# Antibody Fv mutants against Cmr5

The target is the CRISPR type III-B/RAMP module-associated protein Cmr5 from Thermococcaceae, or possibly one domain of it: MGLRSLEQERAKFAYDCVSEVRRSGEETQKRYVSYVKSAPALILTNGLGQALAFYLSKMGNGGELEHSAINPEVFEEGEKRAYAFLYSHITGWLAEKMTGGKDPLKVYMEGDSMTAIAITEEALALLNWLKRFGDAMLKKDKNGEG

The starting Fv is: VH: EVQLEQSGAELMKPGASVKISCKATGYSSDSDLTEWIKQRPGHSLEWIGEILPDPTFTYYNEKVKGKVTFTADASSNTAYMQLSSLTSEDSAVYYCARGYSSSSYWGQGTTLTVSS VL: DIELTQSPATLSVTPGDSVSLSCRASQSIRYRLHWYQQKSHESPRLLIKYGKFRASGIPSRFSGSGSGTDFTLSINSVETEDFGVYFCQQAWSKPHTFGGGTKLDIK

The two are predicted to dock like this:
Amino acid sequence: MGLRSLEQERAKFAYDCVSEVRRSGEETQKRYVSYVKSAPALILTNGLGQALAFYLSKMGNGGELEHSAINPEVFEEGEKRAYAFLYSHITGWLAEKMTGGKDPLKVYMEGDSMTAIAITEEALALLNWLKRFGDAMLKKDKNGEG
Amino acid sequence: EVQLEQSGAELMKPGASVKISCKATGYSSDSDLTEWIKQRPGHSLEWIGEILPDPTFTYYNEKVKGKVTFTADASSNTAYMQLSSLTSEDSAVYYCARGYSSSSYWGQGTTLTVSS
Amino acid sequence: DIELTQSPATLSVTPGDSVSLSCRASQSIRYRLHWYQQKSHESPRLLIKYGKFRASGIPSRFSGSGSGTDFTLSINSVETEDFGVYFCQQAWSKPHTFGGGTKLDIK
Repeated sequence: MGLRSLEQERAKFAYDCVSEVRRSGEETQKRYVSYVKSAPALILTNGLGQALAFYLSKMGNGGELEHSAINPEVFEEGEKRAYAFLYSHITGWLAEKMTGGKDPLKVYMEGDSMTAIAITEEALALLNWLKRFGDAMLKKDKNGEG
Repeated sequence: EVQLEQSGAELMKPGASVKISCKATGYSSDSDLTEWIKQRPGHSLEWIGEILPDPTFTYYNEKVKGKVTFTADASSNTAYMQLSSLTSEDSAVYYCARGYSSSSYWGQGTTLTVSS
Repeated sequence: DIELTQSPATLSVTPGDSVSLSCRASQSIRYRLHWYQQKSHESPRLLIKYGKFRASGIPSRFSGSGSGTDFTLSINSVETEDFGVYFCQQAWSKPHTFGGGTKLDIK
């Protein structure tokens, strides 16, 4: 088996993520596409930590939150599940590639600025692929229809 | 509640091609993504790949590249799997499946026998 | 490809016994593990999705636990209708591989 570039691995992971969302209902798919499209701006304006915290707040999990084990299926179809997918996808990739399995939000908050920059750049790179596959594979709102 | 109905059993000779269909009927809030799974007698389930019919995207297990082609007709809600250059290794039951978010739907299976 | 190892291969029990079936992944698959039951001459039936959630219509005697690499399917008080083969499947990375199965036999 030959080596894959990080870009190829990122694309494959993103494809798998979007395929998972496709198994959910149309409202979850539409919301996920919208949230993936707006995520880079949120991250660049407020930072990755604030973006992840925002997604957590939108999911509305009321108990202890195991960030590394967020499972979108526990959330109701639609907006909450779409945020849970996005959170789980970003943190899953970061846990695998950047933080050695540790909770990426915790590592981001507790790490130095170089760590925060590296994690953020990787999250943005993944989001580019999530956007491309989301646009291609998921149900979304049609332009101007309503 | 979706029902998946597959085409009937096939008896084929080595070297031939066969096309298996999977028609979905009924309503589901789940996706129209169709997976294909192979099960040889006495063996476990083997994931072959999947097709998304509209827009069309396919993913094949590397082990079956060049052997298998997926197509779909979104208007009839039917997915197809074509196997080419058949050998005895292709003798198996083939299943189509959909959905995980609310439930899972499996076709009844299509038995393919490749015999000289 | 991600390899799933199921154990034991065969488990012989008497109705009323409680059992646990193991599925271990060759790498972390987080929560993306599904369990299926296949009875003789039938299509597989989804039992547990995403490690722990029972599929629609599945009796409460079935439960799933685990995350990462180690997963367990538990059947509390086995009934005669539960005999058959149980498969795990990972949905973390394509191809979505299956385990080799655990056959649940009547003792």

The site is mostly helical. It includes the stretch from K12 to R23, residues S68 to V74 where a loop meets a helix, the helical face from F85 to E96, and A136 and M137. At the start, VH meets the arginines R22 and R23 with acidic side chains, while VL offers basic ones to E20 and E73.

Numbering is sequential along each chain and follows no antibody scheme. Binder residues carry a VH or VL label, and unlabelled residues belong to the target. Every structure and binding outcome here is a prediction from a modeled interface, and none is measured. Each mutant is made from and compared with the reference, the best design so far, which stays in place unless a replacement is stated.

## CDR-L1 and CDR-H2

With VH T56K and VL Y31H, predicted affinity stands far below that of the reference. VH T56 in CDR-H2 has no steady target contact, whereas VL Y31 in CDR-L1 hydrogen-bonds to E20 and lies against N71 and P72. Histidine has a shorter reach, and lysine adds positive charge to a chain that faces arginines. The mutant has no reliable pose, so neither explanation can be checked.

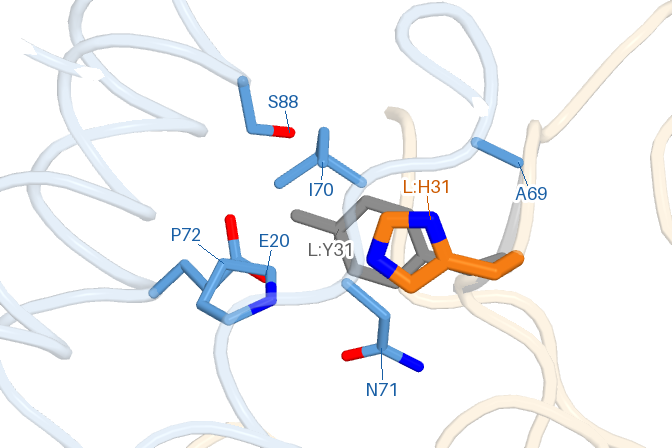
VL Y31H overlaid on the earlier design's pose near target E20, N71 and P72, with the old side chain gray, the new one orange and target residues blue. Dashes in these pictures mark polar contacts in a single prediction; the description keeps to bonds found in a majority of the models.

Owing to VL R30Y and VL Y31H, the modeled complex weakens sharply. In the reference, VL R30 donates a hydrogen bond to the backbone of S68 and rests on G92. Tyrosine lacks arginine's charge and flexibility and may not reach that backbone. Two neighbouring contact residues change at once and the placement is uncertain, so their effects cannot be separated.

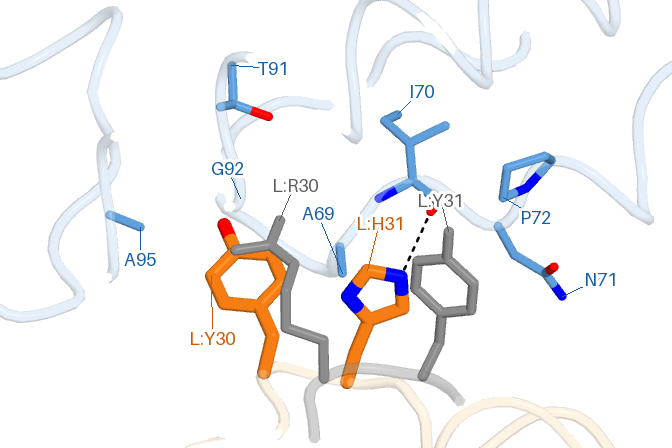
VL R30Y and VL Y31H with target A69 to P72, T91 and G92.

The binder is changed by VH E50Q and VH Y59V. What follows for predicted binding is severe impairment. VH E50 forms a salt bridge with R23, and VH Y59 packs against Y15. Glutamine keeps the shape but drops the charge, while valine offers much less surface than an aromatic ring. Either could matter, and no dependable pose shows which.

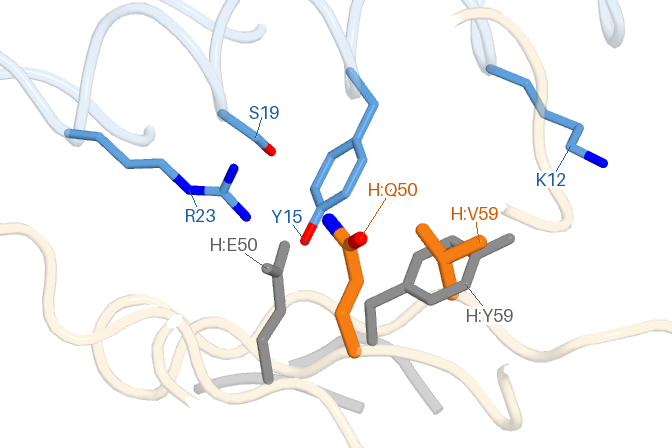
VH E50Q and VH Y59V with target K12, Y15, S19 and R23.

## The surroundings of R23 and E73

The modeling suggests that VH S31R with VL F53A loosens binding relative to the reference. VH S31 in CDR-H1 hydrogen-bonds to the backbone of R22 and touches R23, while VL F53 in CDR-L2 covers V74. An arginine beside two target arginines may be repelled, and alanine removes most of a hydrophobic side chain. The mutant's own contacts are unresolved.

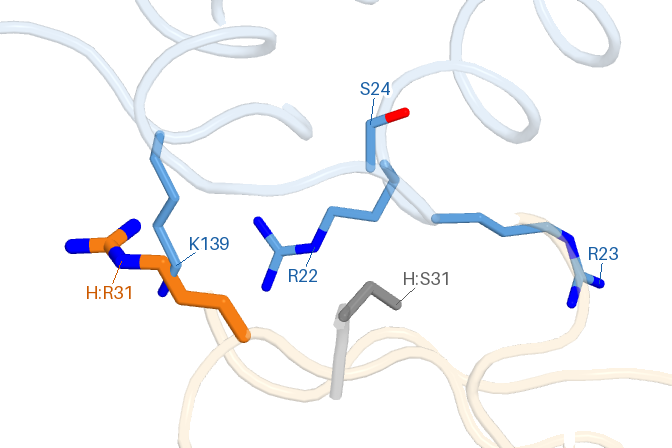
VH S31R overlaid on the earlier design's pose, with target R22, R23, S24 and K139.

If we introduce VH E35R and VL Y31S, we see much looser predicted binding. VH E35 is salt-bridged to R23, so the reversal would turn an attraction into a repulsion. Serine at VL 31 also gives up the ring that lies on N71 and P72. Without a trustworthy pose, the charge clash is a likely but unproven cause.

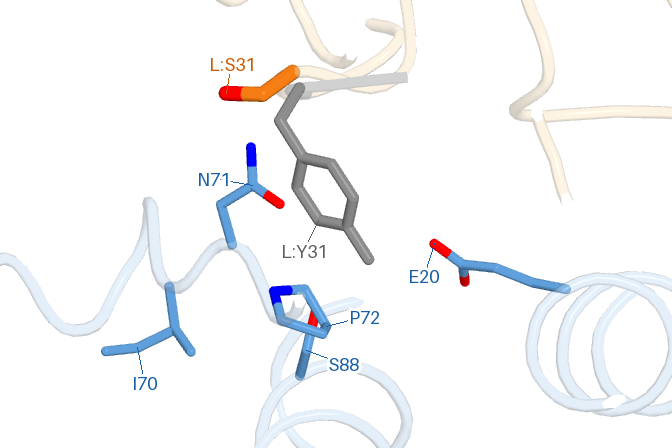
VL Y31S overlaid on the earlier design's pose, with target E20, N71 and P72.

Tested with VH G99S and VH Y100W, the binder is predicted to underperform the reference. Both original CDR-H3 residues only graze R23, and VH Y100 also brushes E73. These faint contacts do not explain the loss, and the mutant's pose is uncertain. Added bulk, or the loss of glycine's flexibility, may disturb the loop.

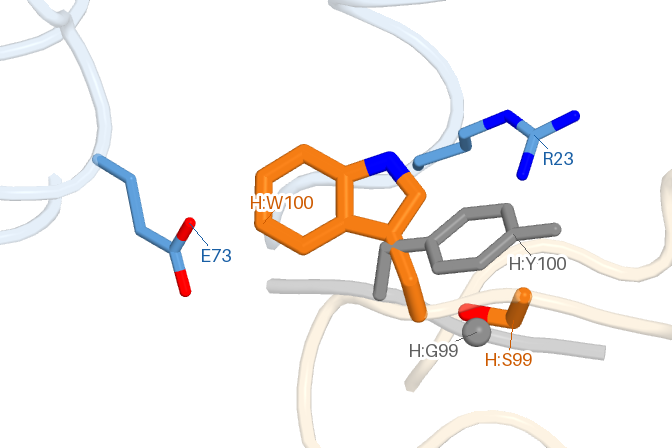
VH G99S and VH Y100W with target R23 and E73.

After VL Y31H and VL F53N, computed affinity stands below that of the reference. The mutations remove the tyrosine hydroxyl that bonds to E20 and replace the ring over V74 with a small polar amide. No reliable pose emerges. Each mutant so far with histidine at VL 31 has carried a second mutation, so its own effect remains unknown.

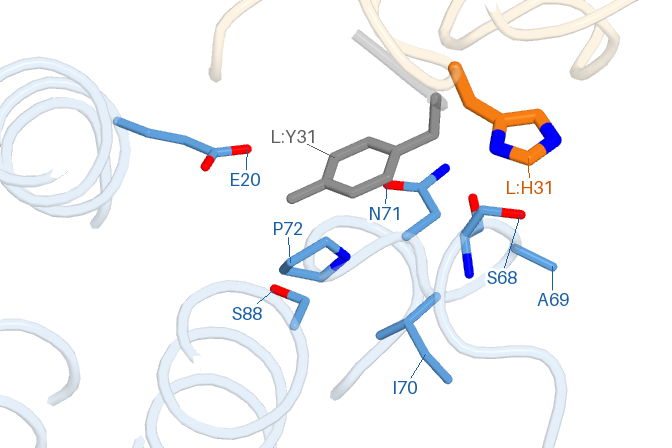
VL Y31H with target E20, S68 to P72 and S88.

Owing to VH S31E and VH L52F, the modeled complex strengthens greatly. VH E31 loses the serine's bond to the R22 backbone and only skims R23, though its charge may suit this basic patch. VH F52 in CDR-H2 keeps the leucine's packing on R22 and M137 and extends it to S19. The broader ring is a plausible source of the gain, but neither mutation is tested alone. This mutant becomes the reference, and both mutations carry forward.

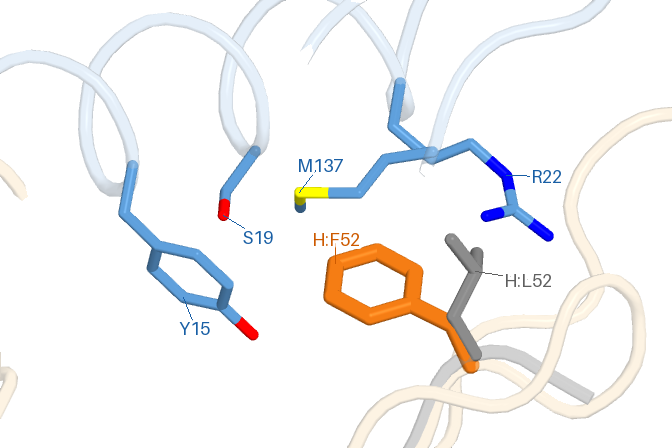
VH L52F with target Y15, S19, R22 and M137.

## Contact residues across both chains

The binder is changed by VL Y31W and VL Y50W, and the predicted result is impaired binding. VL W31 keeps the packing on I70, N71 and P72 and adds A69, but loses the hydrogen bond to E20. VL W50 stays against E73 and gains a hydrogen bond to it. Elsewhere, VL W92 picks up G92, while VL R32 stops packing on E20. The added contacts may fail to make up for a poorer fit around E20.

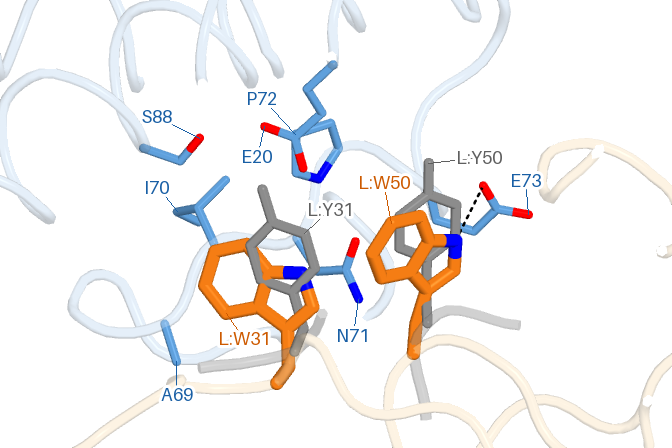
VL Y31W and VL Y50W with target E20 and A69 to E73.

The modeling suggests that VH L33K with VL Y50Q greatly loosens binding. VH L33 lies against R23 in the reference, and VL Y50 against E73. Lysine would put a positive charge where a neutral side chain meets the arginine, and glutamine would remove a flat packing surface. Both readings are inferences, since the mutant cannot be placed with confidence.

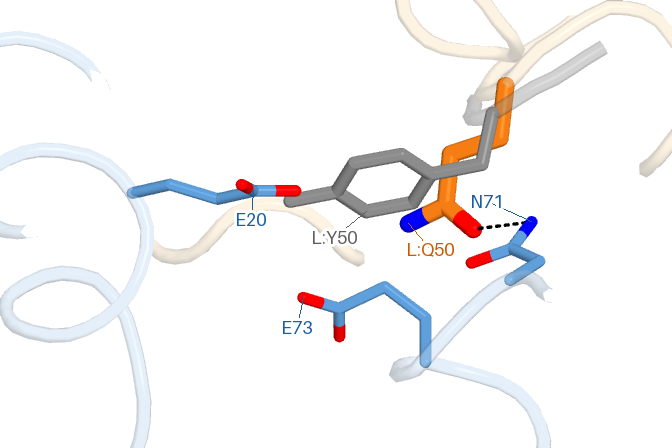
VL Y50Q with target E20, N71 and E73.

If we introduce VH E50M and VL W92K, the expected result is much looser binding. In this reference, VH E50 no longer bridges to R23 and only brushes Y15 and S19, while VL W92 in CDR-L3 packs on F13. Lysine trades that aromatic contact for a charge, and methionine removes an acid from the side that faces the arginines. No settled pose distinguishes the two effects.

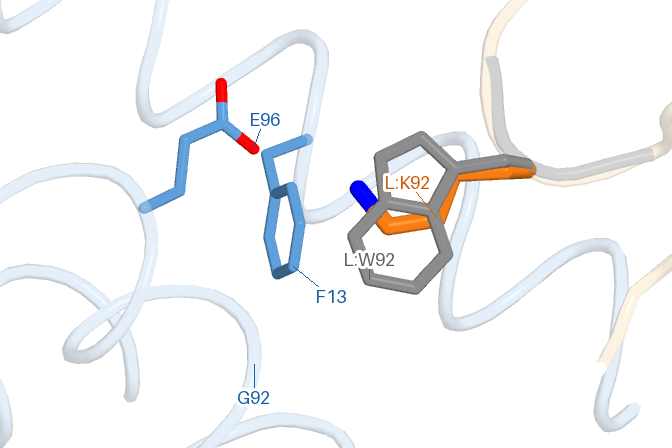
VL W92K overlaid on the earlier design's pose, with target F13, G92 and E96.

Tested with VH D32W and VH P55A, the binder is predicted to fall far short of the reference. VH D32 forms a salt bridge with R22, and VH P55 packs on M137. Neither replacement holds a steady target contact. Tryptophan cannot supply the countercharge, and losing proline may also relax the shape of CDR-H2.

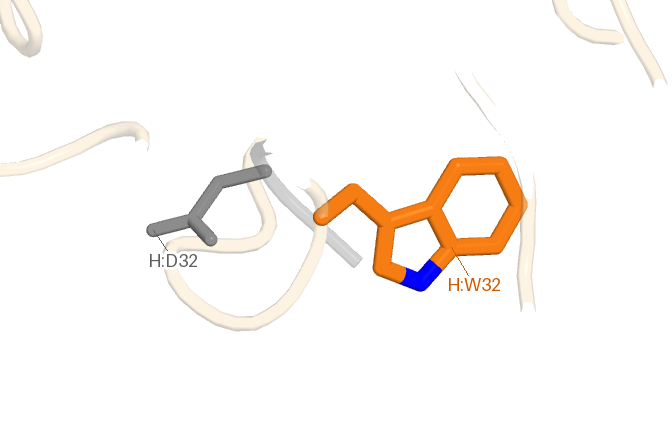
VH D32W, with the old binder overlaid on the new pose.

After VL Y31W and VL F53V, predicted affinity stands below that of the reference. VL W31 again spreads over A69 to P72 and loses the bond to E20, this time gaining one to the backbone of I70. VL V53 makes no steady contact where phenylalanine touched E73 and V74. Both mutants with tryptophan at VL 31 lose ground, which suggests that extra bulk there does not help.

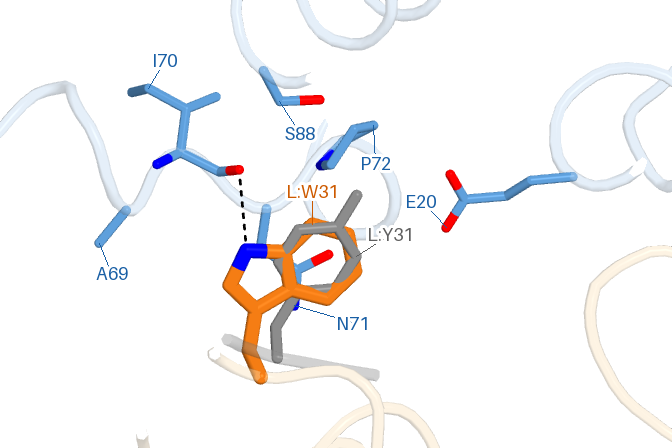
VL Y31W with target E20, A69 to P72 and S88.

Owing to VH D54E and VL W92Q, the modeled complex changes in detail but holds about as firmly as before. VH E54 loses the backbone hydrogen bonds that VH D54 makes to R22 and K139. VL Q92 only grazes F13 and D16, and VL Y31 loses its packing on I70. The contacts do not explain the level outcome, but tryptophan at VL 92 appears replaceable in this setting. Neither mutation is kept.

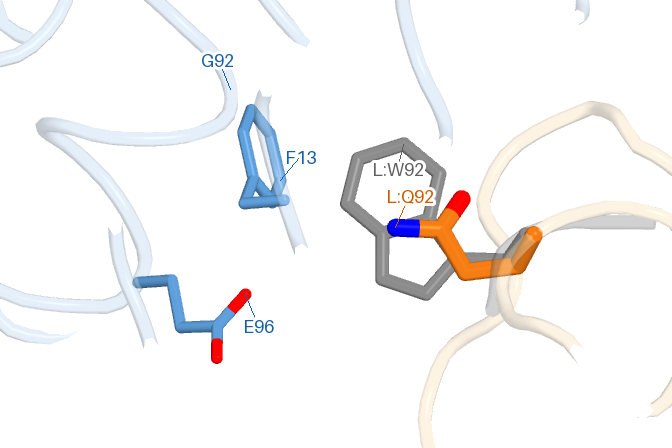
VL W92Q with target F13, G92 and E96.

## The CDR loops in contact with S19–R23 and S68–V74

The binder is changed by VH S101G and VL Y31H. What follows for predicted binding is enhancement. VH S101 in CDR-H3 brushes R23, E73, E77 and R81, whereas glycine brushes only R23. VL H31 packs on A69 and N71, giving up E20, I70 and P72. Its neighbours adjust: VL R32 now packs on P72, and VL R30 packs on S68 and exchanges a hydrogen bond to the backbone of S88 for one to that of T91.

The smaller ring may let CDR-L1 reseat, or glycine may ease CDR-H3. The earlier losses with VL Y31H involved other partners and came before VH S31E and VH L52F, so its value may depend on context. This mutant becomes the reference, with both mutations retained.

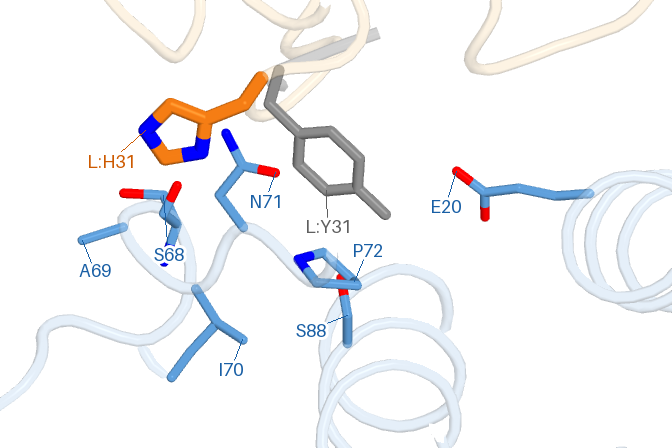
VL Y31H with target E20, S68 to P72 and S88.

The modeling suggests that VH F52L with VL Q27D loosens binding drastically. The reversion removes the ring that spans S19, R22 and M137. VL Q27 barely reaches E96, though an aspartate there could be repelled by it. There is no reliable pose, but the result agrees with the earlier gain in pointing to phenylalanine at VH 52.

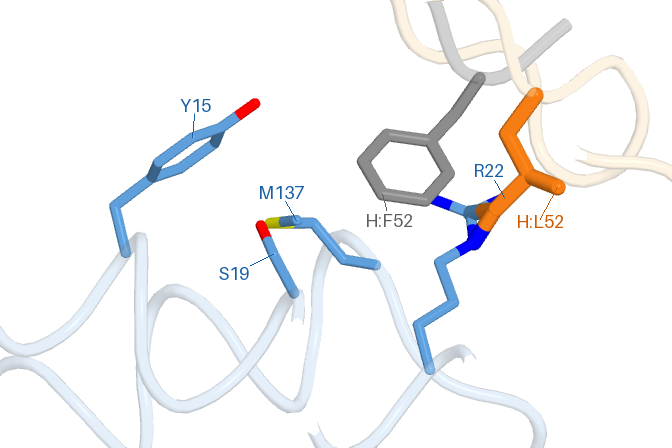
VH F52L with target Y15, S19, R22 and M137.

If we introduce VH T34M and VL F53V, we see tighter predicted binding. VH 34 in CDR-H1 has no steady target contact before or after, so any effect is probably indirect. VL V53 keeps the contact with E73 and lets go of V74. Elsewhere, the backbone of VH Y100 gains a hydrogen bond to R23, and framework residue VL K49 gains packing on E73. VL F53V also appeared in a losing mutant, so valine cannot take the credit alone. Both mutations are kept in the new reference.

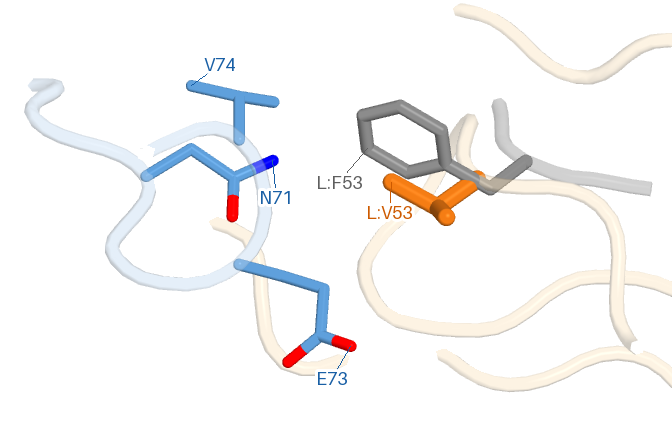
VL F53V with target N71, E73 and V74.

## What Cmr5 wants from a binder

That last reference is the best design overall, with a confidently modeled interface and far better predicted binding than the start. It carries VH S31E, VH T34M, VH L52F, VH S101G, VL Y31H and VL F53V.

Its sequence is: VH: EVQLEQSGAELMKPGASVKISCKATGYSSDEDLMEWIKQRPGHSLEWIGEIFPDPTFTYYNEKVKGKVTFTADASSNTAYMQLSSLTSEDSAVYYCARGYGSSSYWGQGTTLTVSS VL: DIELTQSPATLSVTPGDSVSLSCRASQSIRHRLHWYQQKSHESPRLLIKYGKVRASGIPSRFSGSGSGTDFTLSINSVETEDFGVYFCQQAWSKPHTFGGGTKLDIK

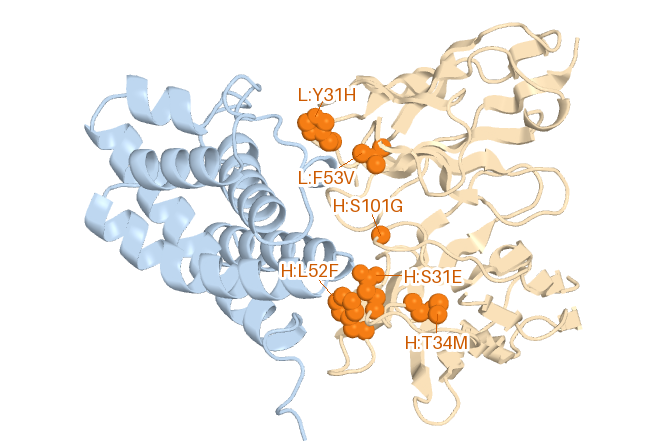
The whole final complex, with the target pale blue, the binder pale orange and side chains that differ from the start as orange spheres.

The predictions favor acidic and nonpolar side chains around the target's arginines. VH D32 pairs with R22 and VH E35 with R23, while VH L33 packs on R23 and the backbones of VH Y100 and VH S102 hydrogen-bond to it. Aromatic rings cover the adjacent surface: VH F52 on S19 and R22, VH F57 on Y15, A136 and M137, and VH Y59 on K12 and Y15.

On the VL side, the models favor basic residues opposite the acids, with VL R32 at E20, VL K49 at E73 and VL K94 at D16. VL R30 and VL S93 supply hydrogen bonds, and VL Y50 lies against E20 and E73. Compact histidine at VL 31 and valine at VL 53 suit the final context, though neither helps in every pairing.

The predictions argue against positive charge at VH 31, 33 or 35, loss of the acid at VH 32 or 50, a return to leucine at VH 52, tryptophan at VL 31 and lysine at VL 92. Every mutant carries two mutations, so each of these preferences is an inference from paired changes.